The target is a thioredoxin domain-containing protein from Streptomyces.

Target sequence: MSDSTITPASPVVLEAWFDLQCPDCFQALDDVRALREKYGDRIDVQLRHFPLEKNKHAYAAAQAAEEAAEQGKDWPYVEALLARTADLRDRGEPVLLEVAAELGLDAEEFDTALIDGRHLLTVDADQAEGKAIKVTGTPTYVVAGERLDGGKSQEGLRARIEEIVDRLLAGDAAY

Starting binder: VSEEALAELRAEFRAVHDEMQERYMRRLREGRGSTEEIRRDFEEAAASLRERYRREKRAVRAQ

Backbone model:
Amino acid sequence: MSDSTITPASPVVLEAWFDLQCPDCFQALDDVRALREKYGDRIDVQLRHFPLEKNKHAYAAAQAAEEAAEQGKDWPYVEALLARTADLRDRGEPVLLEVAAELGLDAEEFDTALIDGRHLLTVDADQAEGKAIKVTGTPTYVVAGERLDGGKSQEGLRARIEEIVDRLLAGDAAY
Amino acid sequence: VSEEALAELRAEFRAVHDEMQERYMRRLREGRGSTEEIRRDFEEAAASLRERYRREKRAVRAQ
């Protein structure tokens, strides 16, 4: 029997526009975890790809994350890869394959996916949309149509996200 | 031995992939043809590359 206090109509979608070679996105994982812990099923944090031109391996990293997602391990792959941004910068594609192996993904299919370009269009469409909504750096968050970035600091960013989420959830409750 | 042959094959196919991606980006930048046509052509090329790569890997492993 469902508990009426935990059965929302739909979660608040929070888009996390990340570059997977970006060290600031690794720091952002603390906020993602905190938001998930605070809101549980009332928030849905979705990865959106915004590979920055200065980050040589970011496009390939985004495609690797899409293959990991197809194999059922989207956020575990993203978290493991972001813990290694300096290694990715220096070594490139071997790091993508190593992370996949560490997570027990299908190595043969992962290798094939990195070669055949099957995820390029998804990443390209994300990047084009990000540019259209004026994403210029990472991490950038979008919630309720509002684009949020922290400039040089992420501390106020989580508080602002919580303020918006709290307002949306209160509006639903005010039926 | 088989590992060396697979590594050489992978390097060859990486180069093909890089050329395919560059062509896609160039066509979008140049604006000739519809975006939908350019994407469809890329998808066809990617599927062909996937099939070739799988086949060549099997051939190397069978030796």
């Amino acid at each position: 029997m469902s508990d009426s206090t935990i059965t929302p109509a739909s979660p608040v979608v929070l888009e996390a526009w990340f570059d997977l070679q970006c060290p600031d996105c690794f720091q952002a994982l603390d906020d993602v975890r905190a938001l998930r812990e605070k809101y549980g099923d009332r928030i849905d944090v979705q990865l959106r790809h915004f590979p920055l031109e200065k980050n040589k391996h970011a496009y390939a990293a985004a495609q690797a994350a899409e293959e990991a997602a197809e194999q059922g391990k989207d956020w575990p792959y993203v978290e493991a890869l972001l813990a290694r941004t300096a290694d990715l910068r220096d070594r490139g594609e071997p790091v993508l394959l190593e992370v996949a192996a560490e997570l027990g993904l299908d190595a043969e299919e992962f290798d094939t996916a990195l070669i055949d370009g099957r995820h390029l269009l998804t990443v390209d469409a994300d990047q084009a949309e990000g540019k259209a909504i004026k994403v210029t750096g990472t991490p950038t968050y979008v919630v309720a149509g509002e684009r949020l970035d922290g400039g040089k600091s992420q501390e106020g960013l989580r508080a602002r996200i919580e303020e918006i989420v709290d307002r949306l959830l209160a509006g639903d409750a005010a039926y | 031995v088989s590992e060396e042959a697979l590594a050489e094959l992978r390097a060859e196919f990486r180069a093909v992939h890089d050329e395919m991606q560059e062509r896609y980006m160039r066509r979008l930048r140049e604006g000739r043809g519809s975006t939908e046509e350019i994407r469809r052509d890329f998808e066809e090329a990617a599927a062909s590359l996937r099939e070739r790569y799988r086949r060549e890997k099997r051939a190397v492993r069978a030796q």

Every structure and outcome here comes from a prediction model, and no binding was measured.

## Design 1: R54K

R54K ranks lower than the starting binder, which remains the reference. In the binder's second helix, R54 forms a salt bridge with the target's E109, despite lying near the like charge of target R118. Lysine keeps the charge but loses the bridge and rests against target T112. Arginine's longer reach probably matters here.

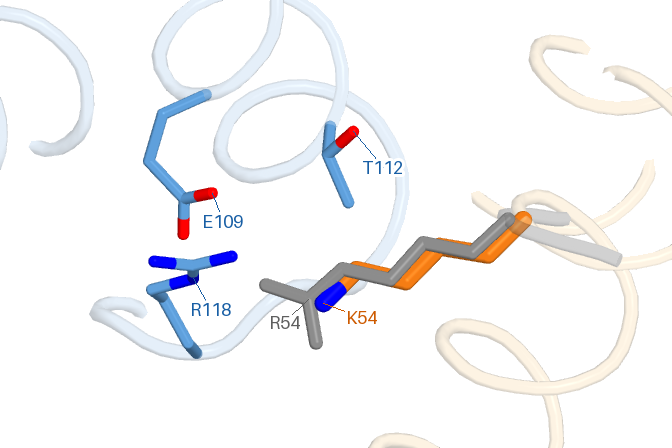
R54K with target E109, T112 and R118, showing the old side chain in gray, the new one in orange and target residues in blue. Each close-up shows one of several predicted models, with close polar atoms joined by dashes; the text follows the consensus of the predictions, so the two can differ.

## Design 2: A46S

With A46S, the binder is predicted to bind more tightly. A46, in the second helix, only grazes the target's D116. Serine adds a hydroxyl that hydrogen bonds to the backbone of D116, which likely explains the gain: a polar group finds a partner with little added bulk. This becomes the reference.

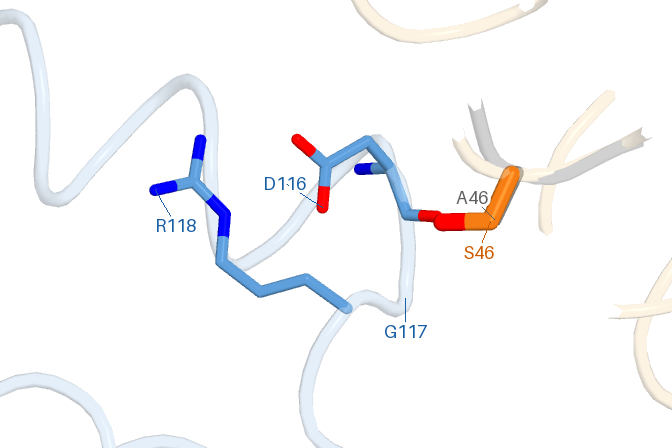
A46S beside target D116, G117 and R118.

## Design 3: R10L and R14T

Together, R10L and R14T rank lower. Both arginines sit in the first helix, bridge to the target's E93 and lie against its I115. R10 also pairs with target D111, and R14 hydrogen bonds to the backbone of target L114.

The shorter, uncharged replacements merely brush this surface. Binder Q21 gains a hydrogen bond to target Q63, while binder L49 loses contact with target D116. The missing salt bridges are the likely cost, though it cannot be divided between the edits.

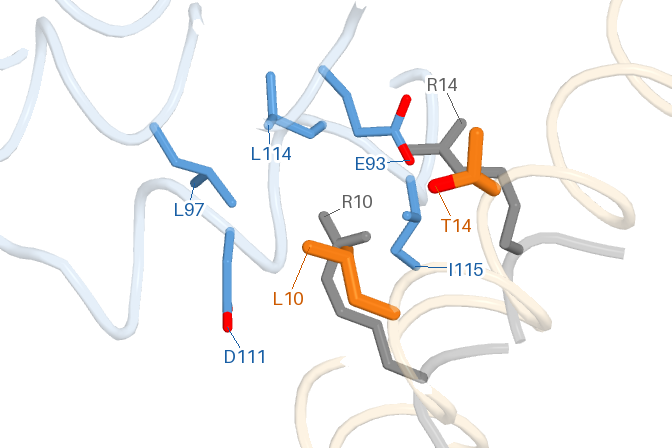
R10L and R14T with target E93, L97, D111, L114 and I115.

## Design 4: H17R

H17R leaves the ranking about where it was and is not kept. H17, in the first helix, leans on the target's I115. Arginine preserves that contact and reaches target E93 and the L114 backbone. However, binder R10 loses its bridge to E93 and its close packing with target D111 and I115, so the new interactions may simply replace old ones.

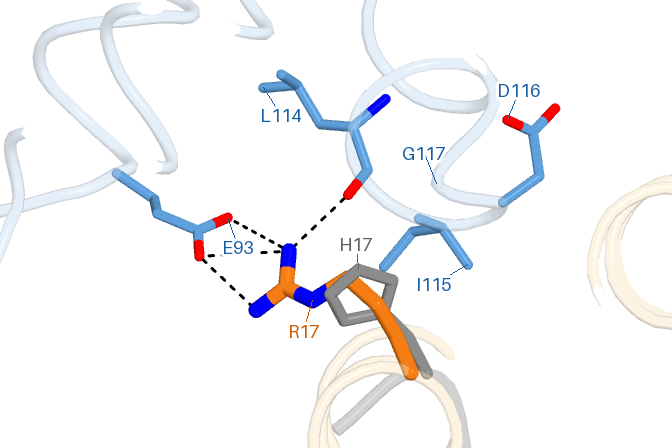
H17R with target E93, L114, I115, D116 and G117.

## Design 5: R10E

R10E is predicted to bind far more weakly. The model no longer places the binder reliably, so there are no new contacts to interpret. Since R10 pairs with the target's E93 and D111, a reasonable inference is that glutamate turns attraction into repulsion.

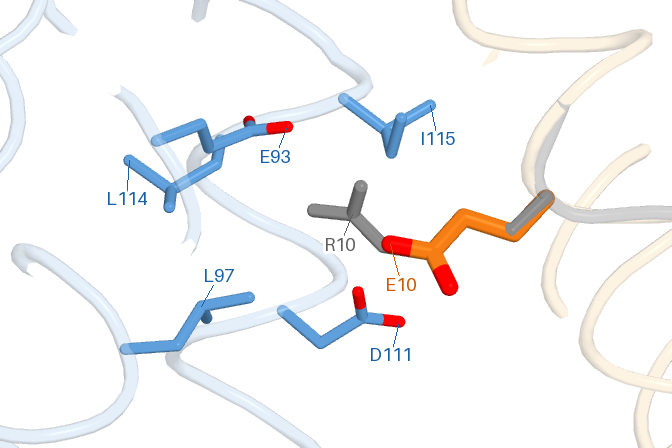
R10E laid onto the reference pose, with target E93, L97, D111, L114 and I115.

## Design 6: M25F and T35P

The combination of M25F and T35P ranks higher. In the first helix, M25 touches the target's Y59, and phenylalanine extends that contact to target L120. A broad, rigid ring plausibly covers this hydrophobic patch better.

Position 35, early in the second helix, makes no lasting contact with the target as either residue. Proline could help the helix start, so the gain cannot be assigned to F25 alone. Both edits join S46 in the new reference.

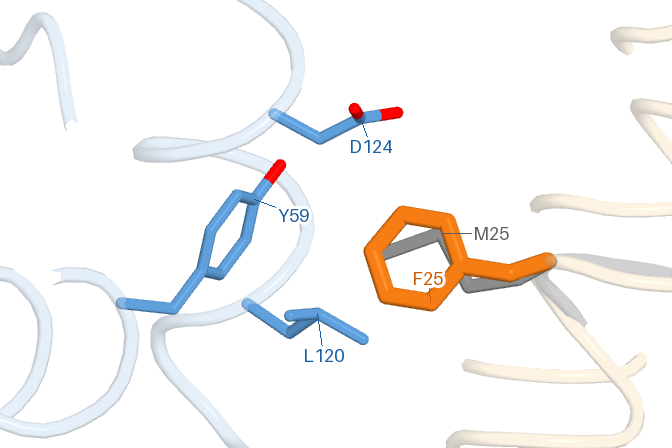
M25F with target Y59, L120 and D124.

## Design 7: Q21I

Predicted binding is essentially unchanged by Q21I. Glutamine and isoleucine at this first-helix position both sit against the target's L120, so the more hydrophobic side chain finds no new partner. Q21 stays.

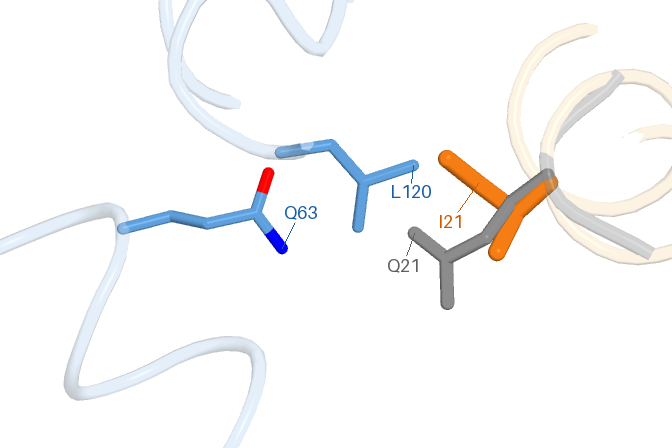
Q21I near target Q63 and L120.

## Design 8: E19A and E43R

E19A with E43R ranks level with the reference, and neither is retained. Position 19, in the first helix, stays clear of the target. Position 43, in the second, touches target L121 with either charge, suggesting that this contact uses the side chain's carbon stem.

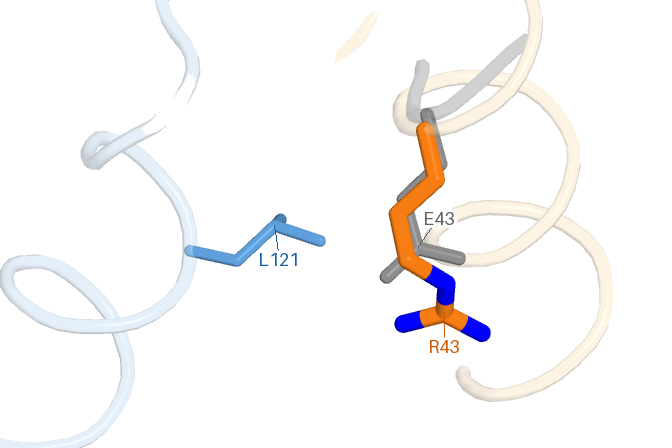
E43R next to target L121.

## Design 9: R14S and Y53L

Combining R14S and Y53L gives weaker predicted binding. Serine gives up R14's links to the target's E93 and L114 backbone and only skims I115. In the second helix, leucine keeps Y53's contacts with target T112 and I115 but loses D111, to which the tyrosine hydrogen bonds. Either loss of polar contacts could account for the drop.

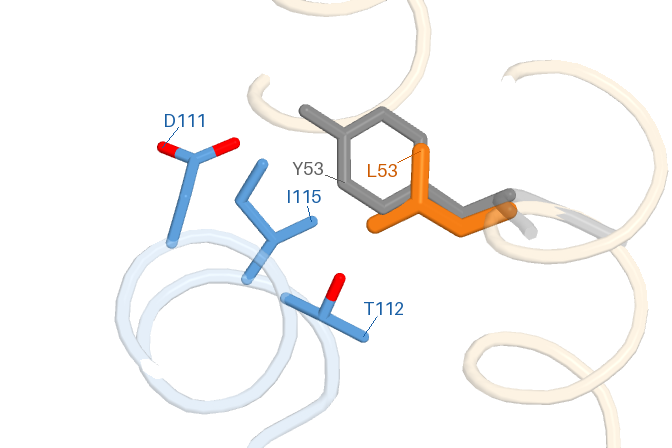
Y53L with target D111, T112 and I115.

## Design 10: H17R and L49I

Pairing H17R with L49I makes no appreciable difference to the ranking. R17 again reaches the target's E93 and L114 backbone. In the second helix, I49 covers target I115 and D116 as leucine does, and binder Q21 picks up a hydrogen bond to target Q63. The contacts do not explain why these additions bring no benefit. The reference stands.

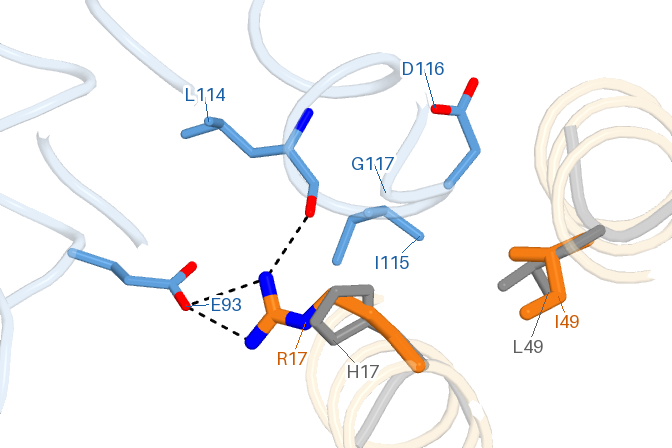
H17R and L49I with target E93, L114, I115, D116 and G117.

## Design 11: R39Y and S46N

The design carrying R39Y and S46N ranks much lower. Tyrosine keeps R39's contact, from the second helix, with the target's L121. Asparagine presses against target D116 and G117 and moves the backbone hydrogen bond from D116 to G117, while binder F42 loses touch with G117.

Asparagine may be too large for the space beside this target loop, although R39Y could also contribute.

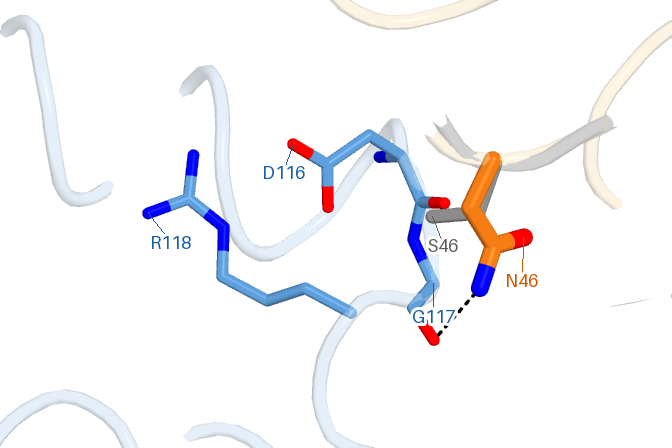
S46N beside target D116, G117 and R118.

## Design 12: L49I

On its own, L49I ranks about the same as the reference. Isoleucine meets the same target residues, I115 and D116, and binder F25 gains a contact with target D124. The site seems to accept either aliphatic shape, and L49 stays.

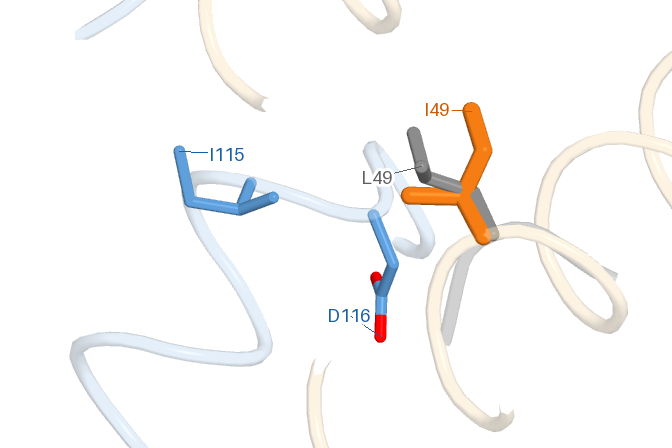
L49I against target I115 and D116.

## Design 13: R10K and F42D

R10K plus F42D is predicted to bind much more weakly. No dependable placement of the binder emerges. In the reference, F42 projects from the second helix onto the target's G117, L120 and L121, a nonpolar surface where aspartate should be costly to bury. Lysine may also reach target E93 and D111 less well than R10 does, and the two effects cannot be separated.

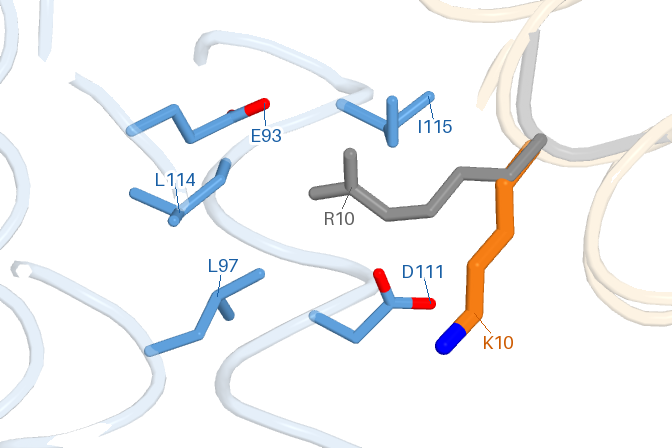
R10K laid onto the reference pose, with target E93, L97, D111, L114 and I115.

## Design 14: F25M and S46A

Reverting two positions with F25M and S46A ranks far lower. Methionine touches the target's Y59 and D124 but not L120, and alanine cannot make serine's hydrogen bond to the target's D116 backbone. This agrees with the gain from A46S alone and shows that P35 by itself does not sustain the reference's rank. The share due to F25 remains uncertain.

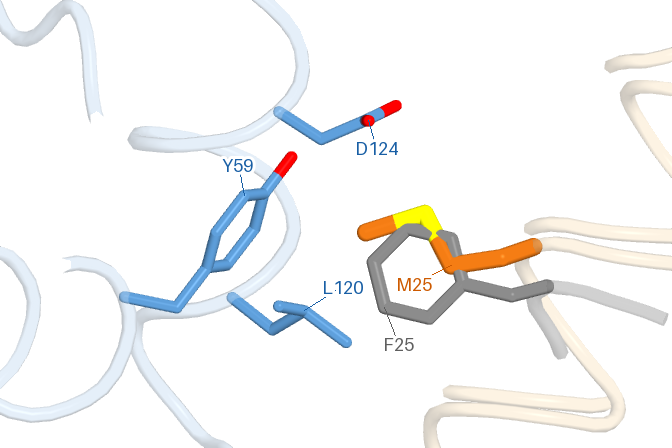
F25M with target Y59, L120 and D124.

## Design 15: S2I

S2I has no clear effect on predicted binding. The position lies in the loop at the binder's N-terminus, where neither residue engages the target, so the edit has little to act on and is dropped.

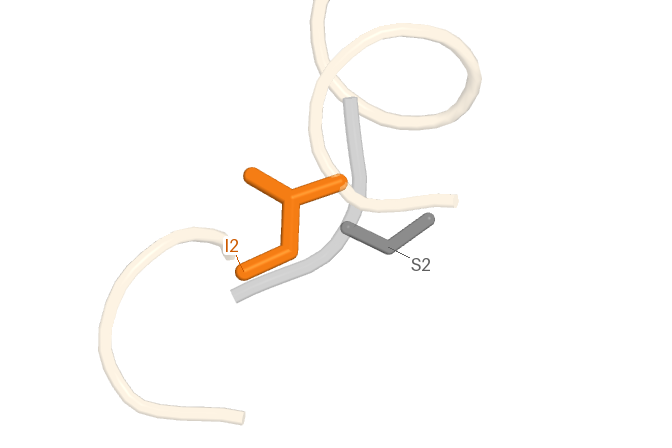
S2I, with no target residue close enough to draw.

## Design 16: H17R

H17R, now alone on the reference containing F25 and P35, again ranks about even. R17 makes the same links to the target's E93, L114 and I115. This time binder R14 loses its bridge to E93, and binder R10 packs less closely with target D111. The arginines may be competing for the same acidic patch. H17 stays.

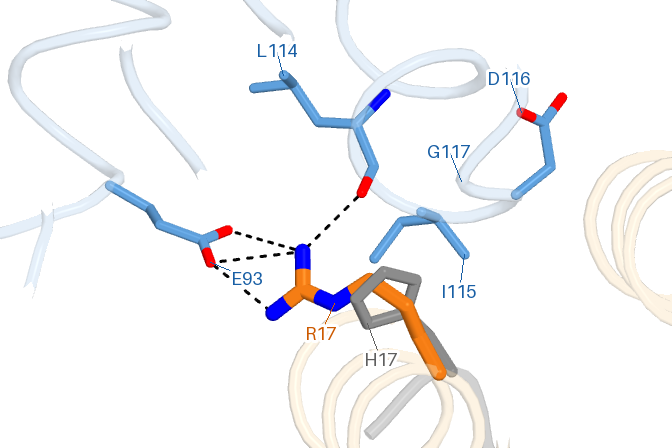
H17R among target E93, L114, I115, D116 and G117.

## Design 17: L28K

With L28K, the ranking hardly moves. L28, late in the first helix, just skirts the target's D124. Lysine forms a salt bridge with it, and binder F25 also comes into contact. An ion pair at the interface's edge may only repay the cost of shedding water. The edit is not carried forward.

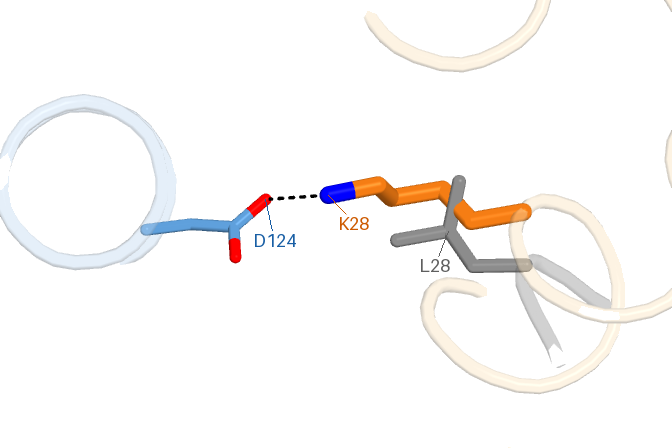
L28K with target D124.

## Design 18: L49Y and R54T

L49Y together with R54T ranks far below the reference. Tyrosine keeps contact with the target's D116 but loses I115, and threonine leaves the interface, giving up the bridge to target E109.

Neighbors shift too: binder F42 loses target G117, and binder Y53 loses its hydrogen bond to target D111. Binder R50 gains a hydrogen bond to the D116 backbone and moves away from target R118, without rescuing the design. The bulky ring may disturb the helix's fit, while the lost E109 bridge echoes R54K.

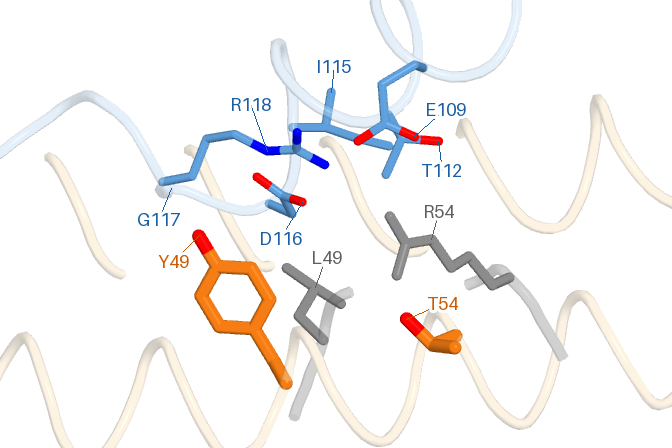
L49Y and R54T with target E109, T112, I115, D116, G117 and R118.

## What the target favors

The best design overall is design 6, carrying M25F, T35P and A46S. It ranks far higher than the starting binder, and its interface is predicted with confidence.

Final binder: VSEEALAELRAEFRAVHDEMQERYFRRLREGRGSPEEIRRDFEEASASLRERYRREKRAVRAQ

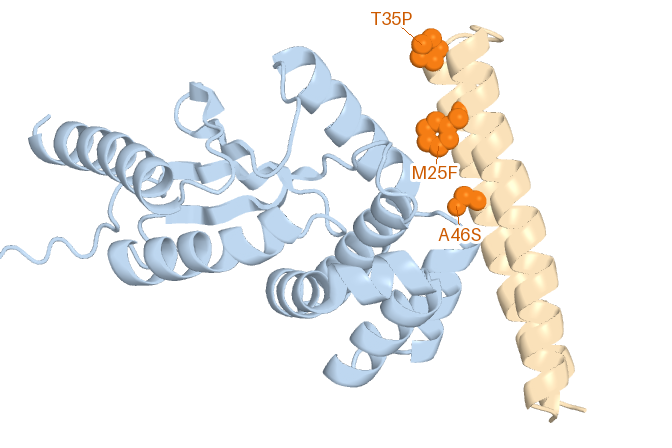
The final complex, with the target in pale blue, the binder in pale orange and side chains that differ from the start as orange spheres.

The predictions favor long, positive side chains facing the target's acidic residues: binder R10 and R14 at E93 and D111, and binder R54 at E109. Binder R50, K57 and R61 extend this pattern to target D116 and E108, though they are never varied.

Around target I115, the modelled binder places F13, H17, an aliphatic residue at 49 and Y53, whose hydroxyl reaches target D111. The target's Y59, L120 and L121 patch is covered by binder aromatics Y24, F25 and F42. Between these regions, a small hydrogen-bonding side chain at binder position 46 is favored, and serine there is the only gain traced to a single edit.

The predictions argue against a negative charge at binder position 10 or lysine at 54. With less certainty, because the edits come in pairs, they also disfavor shortening R14, replacing Y53 with leucine, putting a charge at 42, or enlarging 46 or 49. Extra salt bridges from binder positions 17 and 28 bring no predicted benefit.